# Editing a minibinder against a killer suppression protein

The target is a killer suppression protein from Candidatus Falkowbacteria.

Target sequence: MEIHYTKKALKKMCPDWQCIRSFGDLIGRITLRRIIELKAAACLEDLKNAPGRHEELKGDRRLQLSCRLDASRRLIYTPFGNPSDYIENNGLVWKKVNAVEIIEAVNYHQE

Starting binder: MKEYTIQAVLDQDGRLYFFVQPTGDDDELVLEHDAKTDDEKLLADLSDRSQAQIRAAFRKLAAEARAAGKNILIGTVTTDD

Predicted complex (target, then binder):
């Protein structure tokens, strides 16, 4: 699908080799893999059963999504475009999300 | 025996990647392979036999991905060691 970056994410993750420079060899390669997967997917539904445990976030990050980089790190992204195209009944319709914006990589508490 | 998850990813330029991880372990990348350039990165300590079994499995997955017309396809392989 179409990939957009926030200004901060663009600096850290684009072009693809920048992930290695920003996050090191191990985490950088996994970050690059997640971006490659997002680019290849036709819509978010294609990632529902893929590695990376793509999931919707709650609370202050509602309608954003995360995928796993390691035990504590996540890649955060959001649907890109007009919300009326991918929100129905106040919920995200994964099959209708065909563009995303990558926001940041974050550290979360280990599960 | 050990089980691996193999993911075939076809990008928008027609480039086919394989990513290999232990099944159930999203934090580990064991092997990646760029089918266009035949460039391969072995990122874990695997025997020659396990590597051959994994490579045979992703060749089979490549044929399935082409037949299915899907950009992302997932398979598994079990190695003897």
């Amino acid at each position: 699908m179409e990939i957009h970056y926030t200004k901060k994410a663009l600096k850290k993750m684009c072009p693809d080799w920048q992930c290695i420079r920003s996050f090191g060899d191990l985490i950088g390669r996994i970050t690059l893999r997640r971006i490659i997967e997002l680019k290849a997917a036709a819509c978010l539904e294609d990632l529902k059963n893929a590695p990376g445990r793509h999931e919707e976030l709650k609370g202050d990050r509602r309608l954003q999504l995360s995928c796993r980089l390691d035990a504590s790190r996540r890649l955060i992204y959001t649907p890109f475009g007009n919300p009326s195209d991918y929100i129905e009944n106040n919920g995200l319709v994964w099959k209708k999300v065909n563009a995303v914006e990558i926001i940041e990589a974050v550290n979360y508490h280990q599960e | 025996m050990k089980e691996y998850t193999i993911q075939a990813v076809l990008d928008q330029d027609g480039r086919l990647y394989f990513f290999v991880q232990p099944t159930g372990d999203d934090d580990e990348l064991v092997l990646e392979h760029d089918a266009k350039t035949d460039d391969e990165k072995l990122l874990a300590d695997l025997s020659d036999r396990s590597q051959a079994q994994i490579r045979a499995a992703f060749r089979k997955l490549a044929a399935e991905a082409r037949a299915a017309g899907k950009n992302i396809l997932i398979g598994t392989v079990t190695t003897d060691d």

Every structure and binding effect described here is computed, and none is measured.

## Loops and strands facing the target's arginines

Step 1. What happens with tryptophan in place of the binder's Asp26 and tyrosine in place of its Leu43?

Result: The modelled interaction gets weaker, so the starting design remains the baseline. There, Asp26's backbone hydrogen-bonds to target Arg34, and Leu43 rests against target Arg29. The variant cannot be placed reliably on the target, and neither loop edit can be singled out.

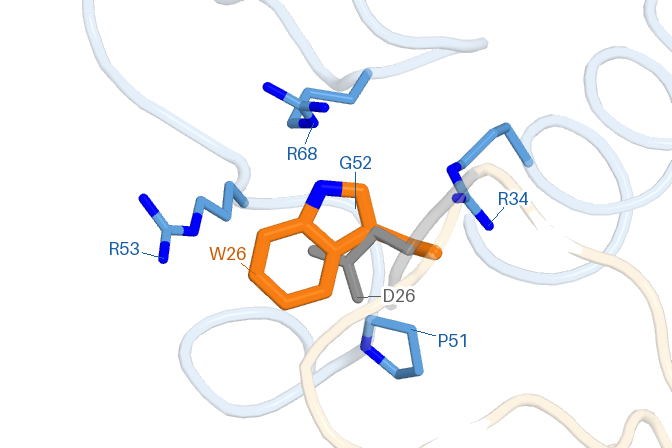
Tryptophan in place of Asp26 near target Arg34 and Pro51, with the old side chain gray, the new one orange and target residues blue. These views use one predicted model apiece and draw its polar contacts as dashes; the text counts only contacts that most of the models share.

Step 2. How does the binder fare with leucine in place of Gln7 and glutamate in place of Asp26?

Result: The modelled interface deteriorates sharply, and both edits are dropped. Gln7 hydrogen-bonds to target Arg33, which a leucine side chain cannot do, while glutamate keeps Asp26's charge but reaches farther. The lost bond may matter, though the variant's position is too uncertain to tell.

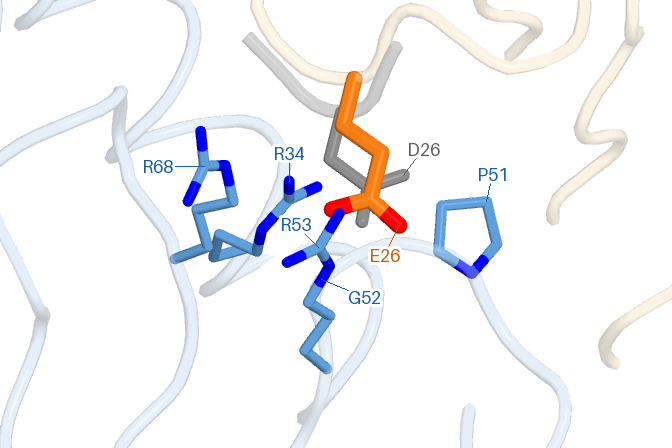
Glutamate in place of Asp26, with target Arg34, Pro51 and Arg68.

Step 3. What does tryptophan in place of the binder's Lys41 do?

Result: Predicted affinity is essentially unchanged, and the baseline stays. Lys41 holds a positive charge near the similarly charged target Arg29, whereas tryptophan lies against that arginine. The like charges apparently cost little.

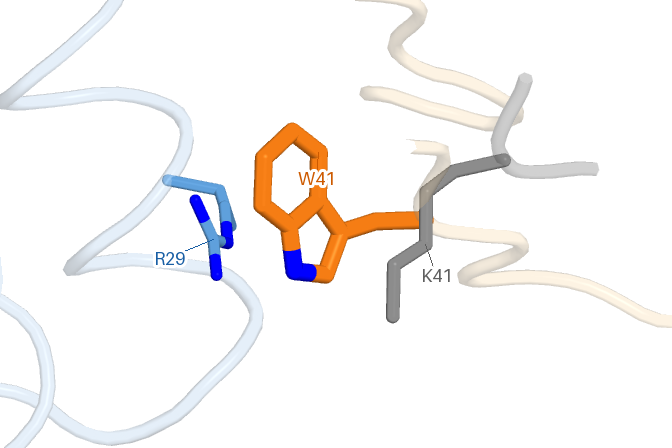
Tryptophan in place of Lys41 beside target Arg29.

Step 4. What about aspartate in place of the binder's Phe19, with asparagine in place of its Asp27?

Result: The pair is expected to reduce affinity and is discarded. Phe19 covers target Arg33 and Ile36, and Asp27 forms a salt bridge with target Arg68. The edits remove an aromatic surface and that bridge's negative charge. Either could matter, and no dependable bound arrangement emerges.

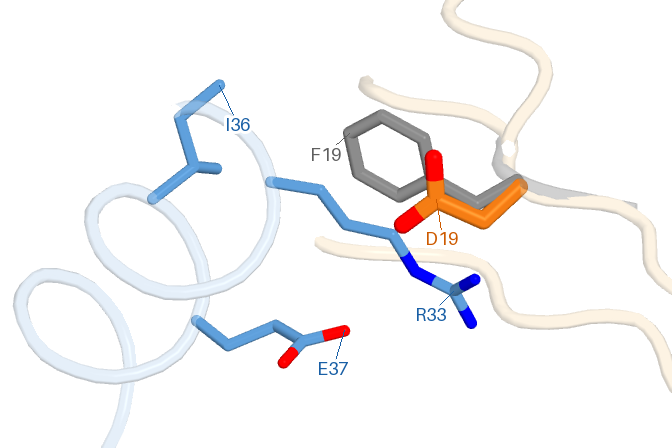
Aspartate in place of Phe19 near target Arg33 and Ile36, with the variant laid onto the earlier design's pose.

## Across the binder's strands and helix

Step 5. What follows from leucine in place of the binder's Asp11 and asparagine in place of its Gln21?

Result: The modelled interface improves, making this the new baseline. Asp11 only grazes target Ala40, but leucine settles against both Ala40 and Lys39. The shorter Asn21 keeps the hydrogen bond to target Arg33 and gives up contact with Pro51. Added nonpolar packing is a plausible cause, though the edits are not tested separately.

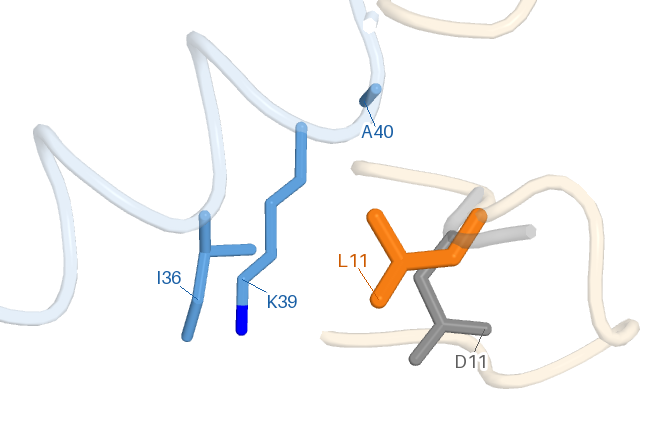
Leucine in place of Asp11, with target Ile36, Lys39 and Ala40.

Step 6. How does tyrosine in place of the binder's Ile74 perform?

Result: The modelled interaction gets stronger, and Tyr74 joins the baseline. Isoleucine touches target Ala50 and Pro51, while tyrosine touches only the proline. Binder Gln7 also loses a contact with Pro51. Aromatic rings often sit well against proline, which may outweigh these losses.

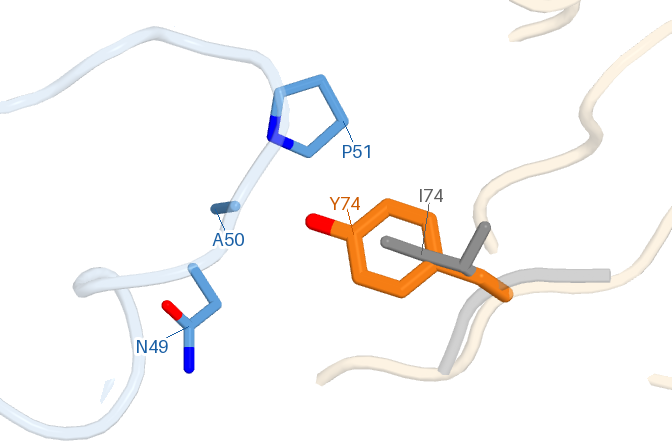
Tyrosine in place of Ile74 near target Ala50 and Pro51.

Step 7. What comes of methionine in place of the binder's Glu32, together with tryptophan in place of its Lys41?

Result: These edits are expected to enhance affinity, and both are carried forward. Glu32's salt bridge to target Arg29 gives way to methionine packing against target Trp17, Arg29 and Leu32. Trp41 also meets Trp17 and Arg29, while binder Asp26 loses its bond to target Arg34. Since Trp41 alone made little difference in step 3, methionine's flexible, nonpolar chain is the likelier contributor.

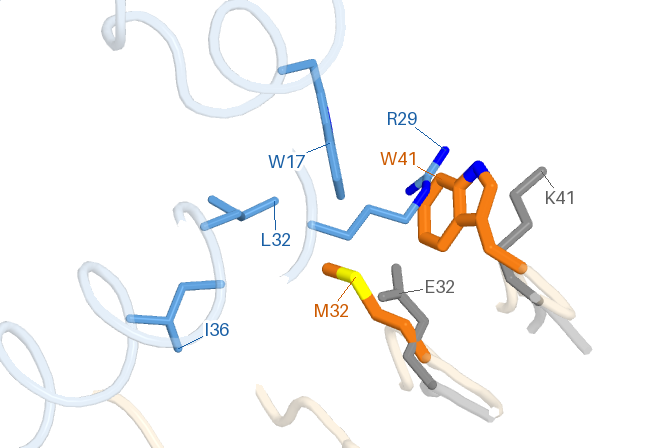
Methionine in place of Glu32 and tryptophan in place of Lys41, with target Trp17, Arg29 and Leu32.

Step 8. What is the effect of leucine in place of the binder's Ala65 and valine in place of its Thr79?

Result: The modelled interface improves, and the baseline takes both edits. Neither position 65, in the helix, nor position 79, in a strand, touches the target consistently before or after. The contacts do not explain this gain.

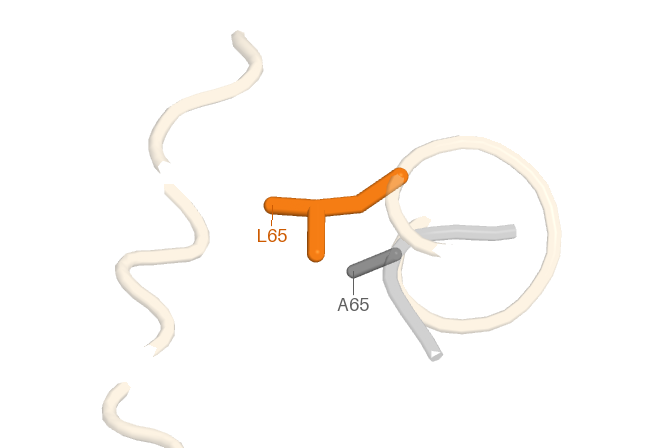
Leucine in place of Ala65, with no target residue close enough to draw.

## Strands against the target's helical face

Step 9. How does the binder respond to methionine in place of Phe19?

Result: The modelled interaction gets weaker, so Phe19 stays. Both side chains reach target Arg33 and Ile36. Because the partners are the same, the difference may lie in fit, with a flat, rigid ring covering them better than a flexible chain.

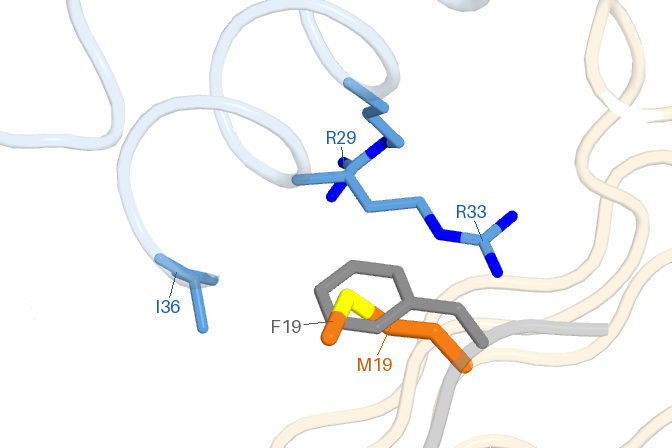
Methionine in place of Phe19 near target Arg33 and Ile36.

Step 10. What happens on returning to lysine in place of the binder's Trp41?

Result: The modelled interaction holds roughly steady, and the baseline keeps Trp41. Lysine lies along target Arg29, as tryptophan does, and adds a salt bridge to target Asp25 without evident benefit. This supports Met32 as the main source of the gain in step 7.

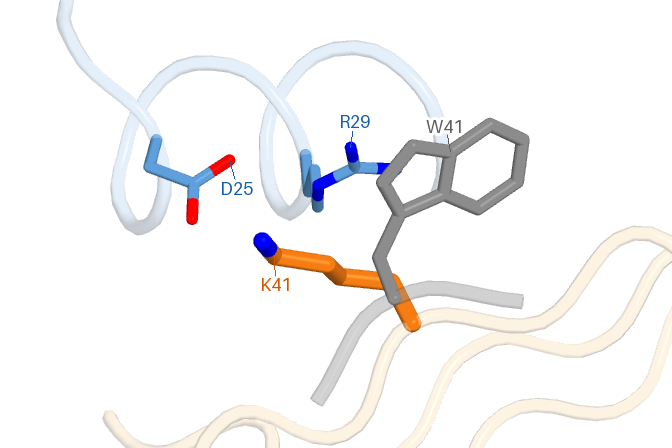
Lysine in place of Trp41, with target Asp25 and Arg29.

Step 11. And with valine in place of the binder's Trp41?

Result: Little change in affinity is expected, and the edit is not adopted. Even the small valine maintains contact with target Arg29. Aromatic, charged and branched side chains perform alike here, suggesting a tolerant position.

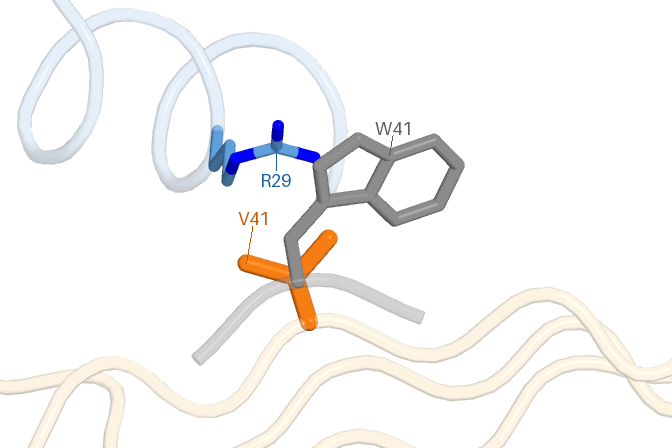
Valine in place of Trp41 beside target Arg29.

Step 12. What do tyrosine in place of the binder's Gln7 and aspartate in place of its Phe19 do together?

Result: Predicted affinity falls steeply, and neither edit is kept. Gln7 hydrogen-bonds to target Arg33 and Glu37, but tyrosine retains only the Arg33 bond. Asp19 gains a salt bridge to Arg33 and loses Phe19's contact with target Ile36. The binder shifts, with its Leu11 leaving target Lys39 and Ala40. New contacts apparently cannot make up for those lost, though the edits' separate effects are unknown.

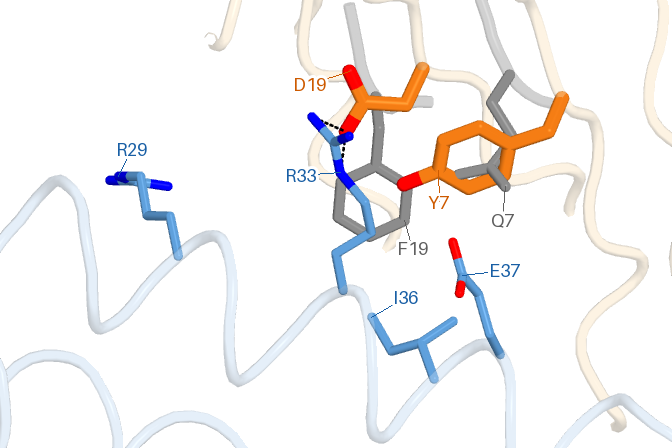
Tyrosine in place of Gln7 and aspartate in place of Phe19, with target Arg33, Ile36 and Glu37.

## The binder's loops

Step 13. What follows from lysine in place of the binder's Glu28 and glutamate in place of its Leu43?

Result: The modelled interface deteriorates, leaving the baseline as it is. Glu28 merely brushes target Leu26, Ile30 and Arg33, while Leu43 leans on target Arg29. Neither replacement makes lasting contact. Lost leucine packing or a positive charge near the target's arginines could be responsible.

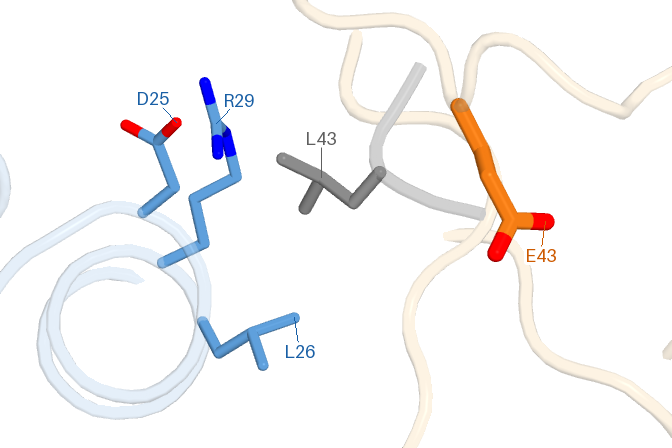
Glutamate in place of Leu43, with target Asp25, Leu26 and Arg29.

Step 14. How does methionine in place of the binder's Asp27 fare?

Result: The modelled interaction gets much weaker, and Asp27 is retained. Aspartate pairs with target Arg68 and touches Asp70, whereas uncharged methionine lies against target Arg33. The binder moves, and its Met32 loses contact with target Arg29. The salt bridge probably helps anchor the whole arrangement.

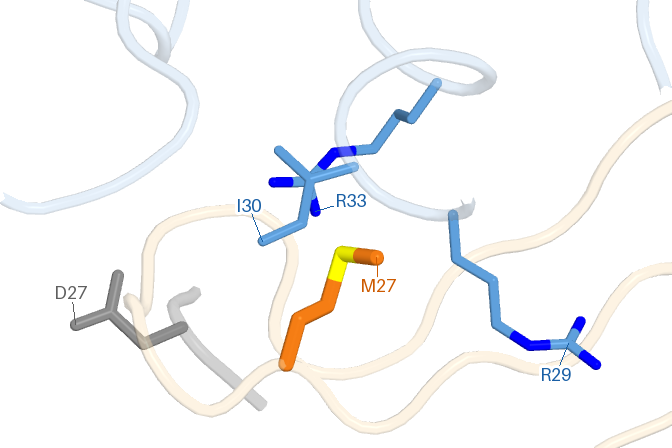
Methionine in place of Asp27 near target Arg29, Ile30 and Arg33, with the old binder laid onto the new pose.

Step 15. What does tryptophan in place of the binder's Asp26 do on its own?

Result: This edit is expected to enhance affinity and enters the baseline. In the preceding design, Asp26 touches target Pro51 and again bonds through its backbone to Arg34. Tryptophan gives up that bond but spans target Arg33 and Pro51, surfaces that plausibly suit a broad ring. The setback in step 1 may therefore reflect the accompanying Tyr43 or the earlier sequence context.

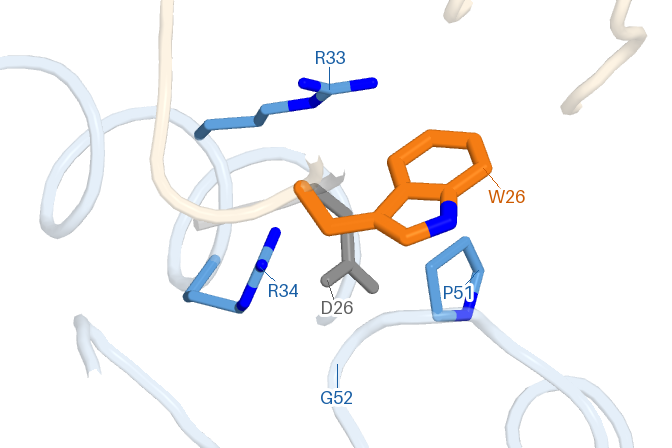
Tryptophan in place of Asp26, with target Arg33, Arg34 and Pro51.

Step 16. What about asparagine in place of the binder's Asp27, with leucine in place of its Glu28?

Result: The modelled interface deteriorates greatly, and both edits are set aside. Asparagine resembles aspartate in shape but lacks its charge. It loses the salt bridge to target Arg68 and only skims nearby residues, while Leu28 loses Glu28's faint contacts. Both edits remove negative charge, but step 14 suggests that losing Asp27 could be enough.

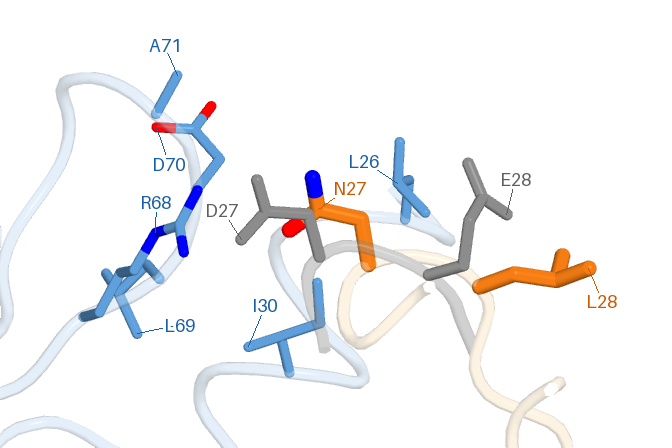
Asparagine in place of Asp27 and leucine in place of Glu28, with target Ile30, Arg68 and Asp70.

## What this target wants from a binder

The best design is the baseline from step 15. It carries Leu11, Asn21, Trp26, Met32, Trp41, Leu65, Tyr74 and Val79, and its confidently modelled interaction is far stronger than that of the starting binder.

Final binder: MKEYTIQAVLLQDGRLYFFVNPTGDWDELVLMHDAKTDDEWLLADLSDRSQAQIRAAFRKLAAELRAAGKNILYGTVTVDD

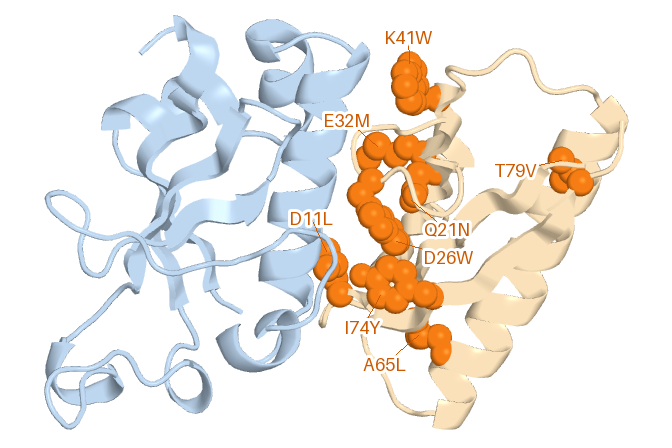
The final complex, with the target pale blue, the binder pale orange and side chains that differ from the start as orange spheres.

The predictions favor nonpolar cover over the target's helical face and Pro51. The binder's aromatic Phe19 lies on target Arg33 and Ile36, with binder Val9 and Tyr17 also meeting Ile36. Binder Trp26 and Tyr74 set rings against target Pro51. Flexible Met32 suits target Arg29 and Leu32, and Leu11 probably suits target Lys39 and Ala40.

They also favor an acidic side chain at binder position 27, facing target Arg68. The binder's amide side chains supply hydrogen bonds: Gln7 to target Arg33 and Glu37, Asn21 to Arg33, and Asn71 to the backbone of Ala40. Binder position 41 accepts varied chemistry.

The predictions argue against neutralizing the binder's Asp27 or removing Phe19's ring. Replacing its Gln7, Glu28 or Leu43 also accompanies weaker modelled binding, though only in paired edits. An added salt bridge is not enough by itself, as the bridges from binder positions 19 and 41 come with no predicted gain.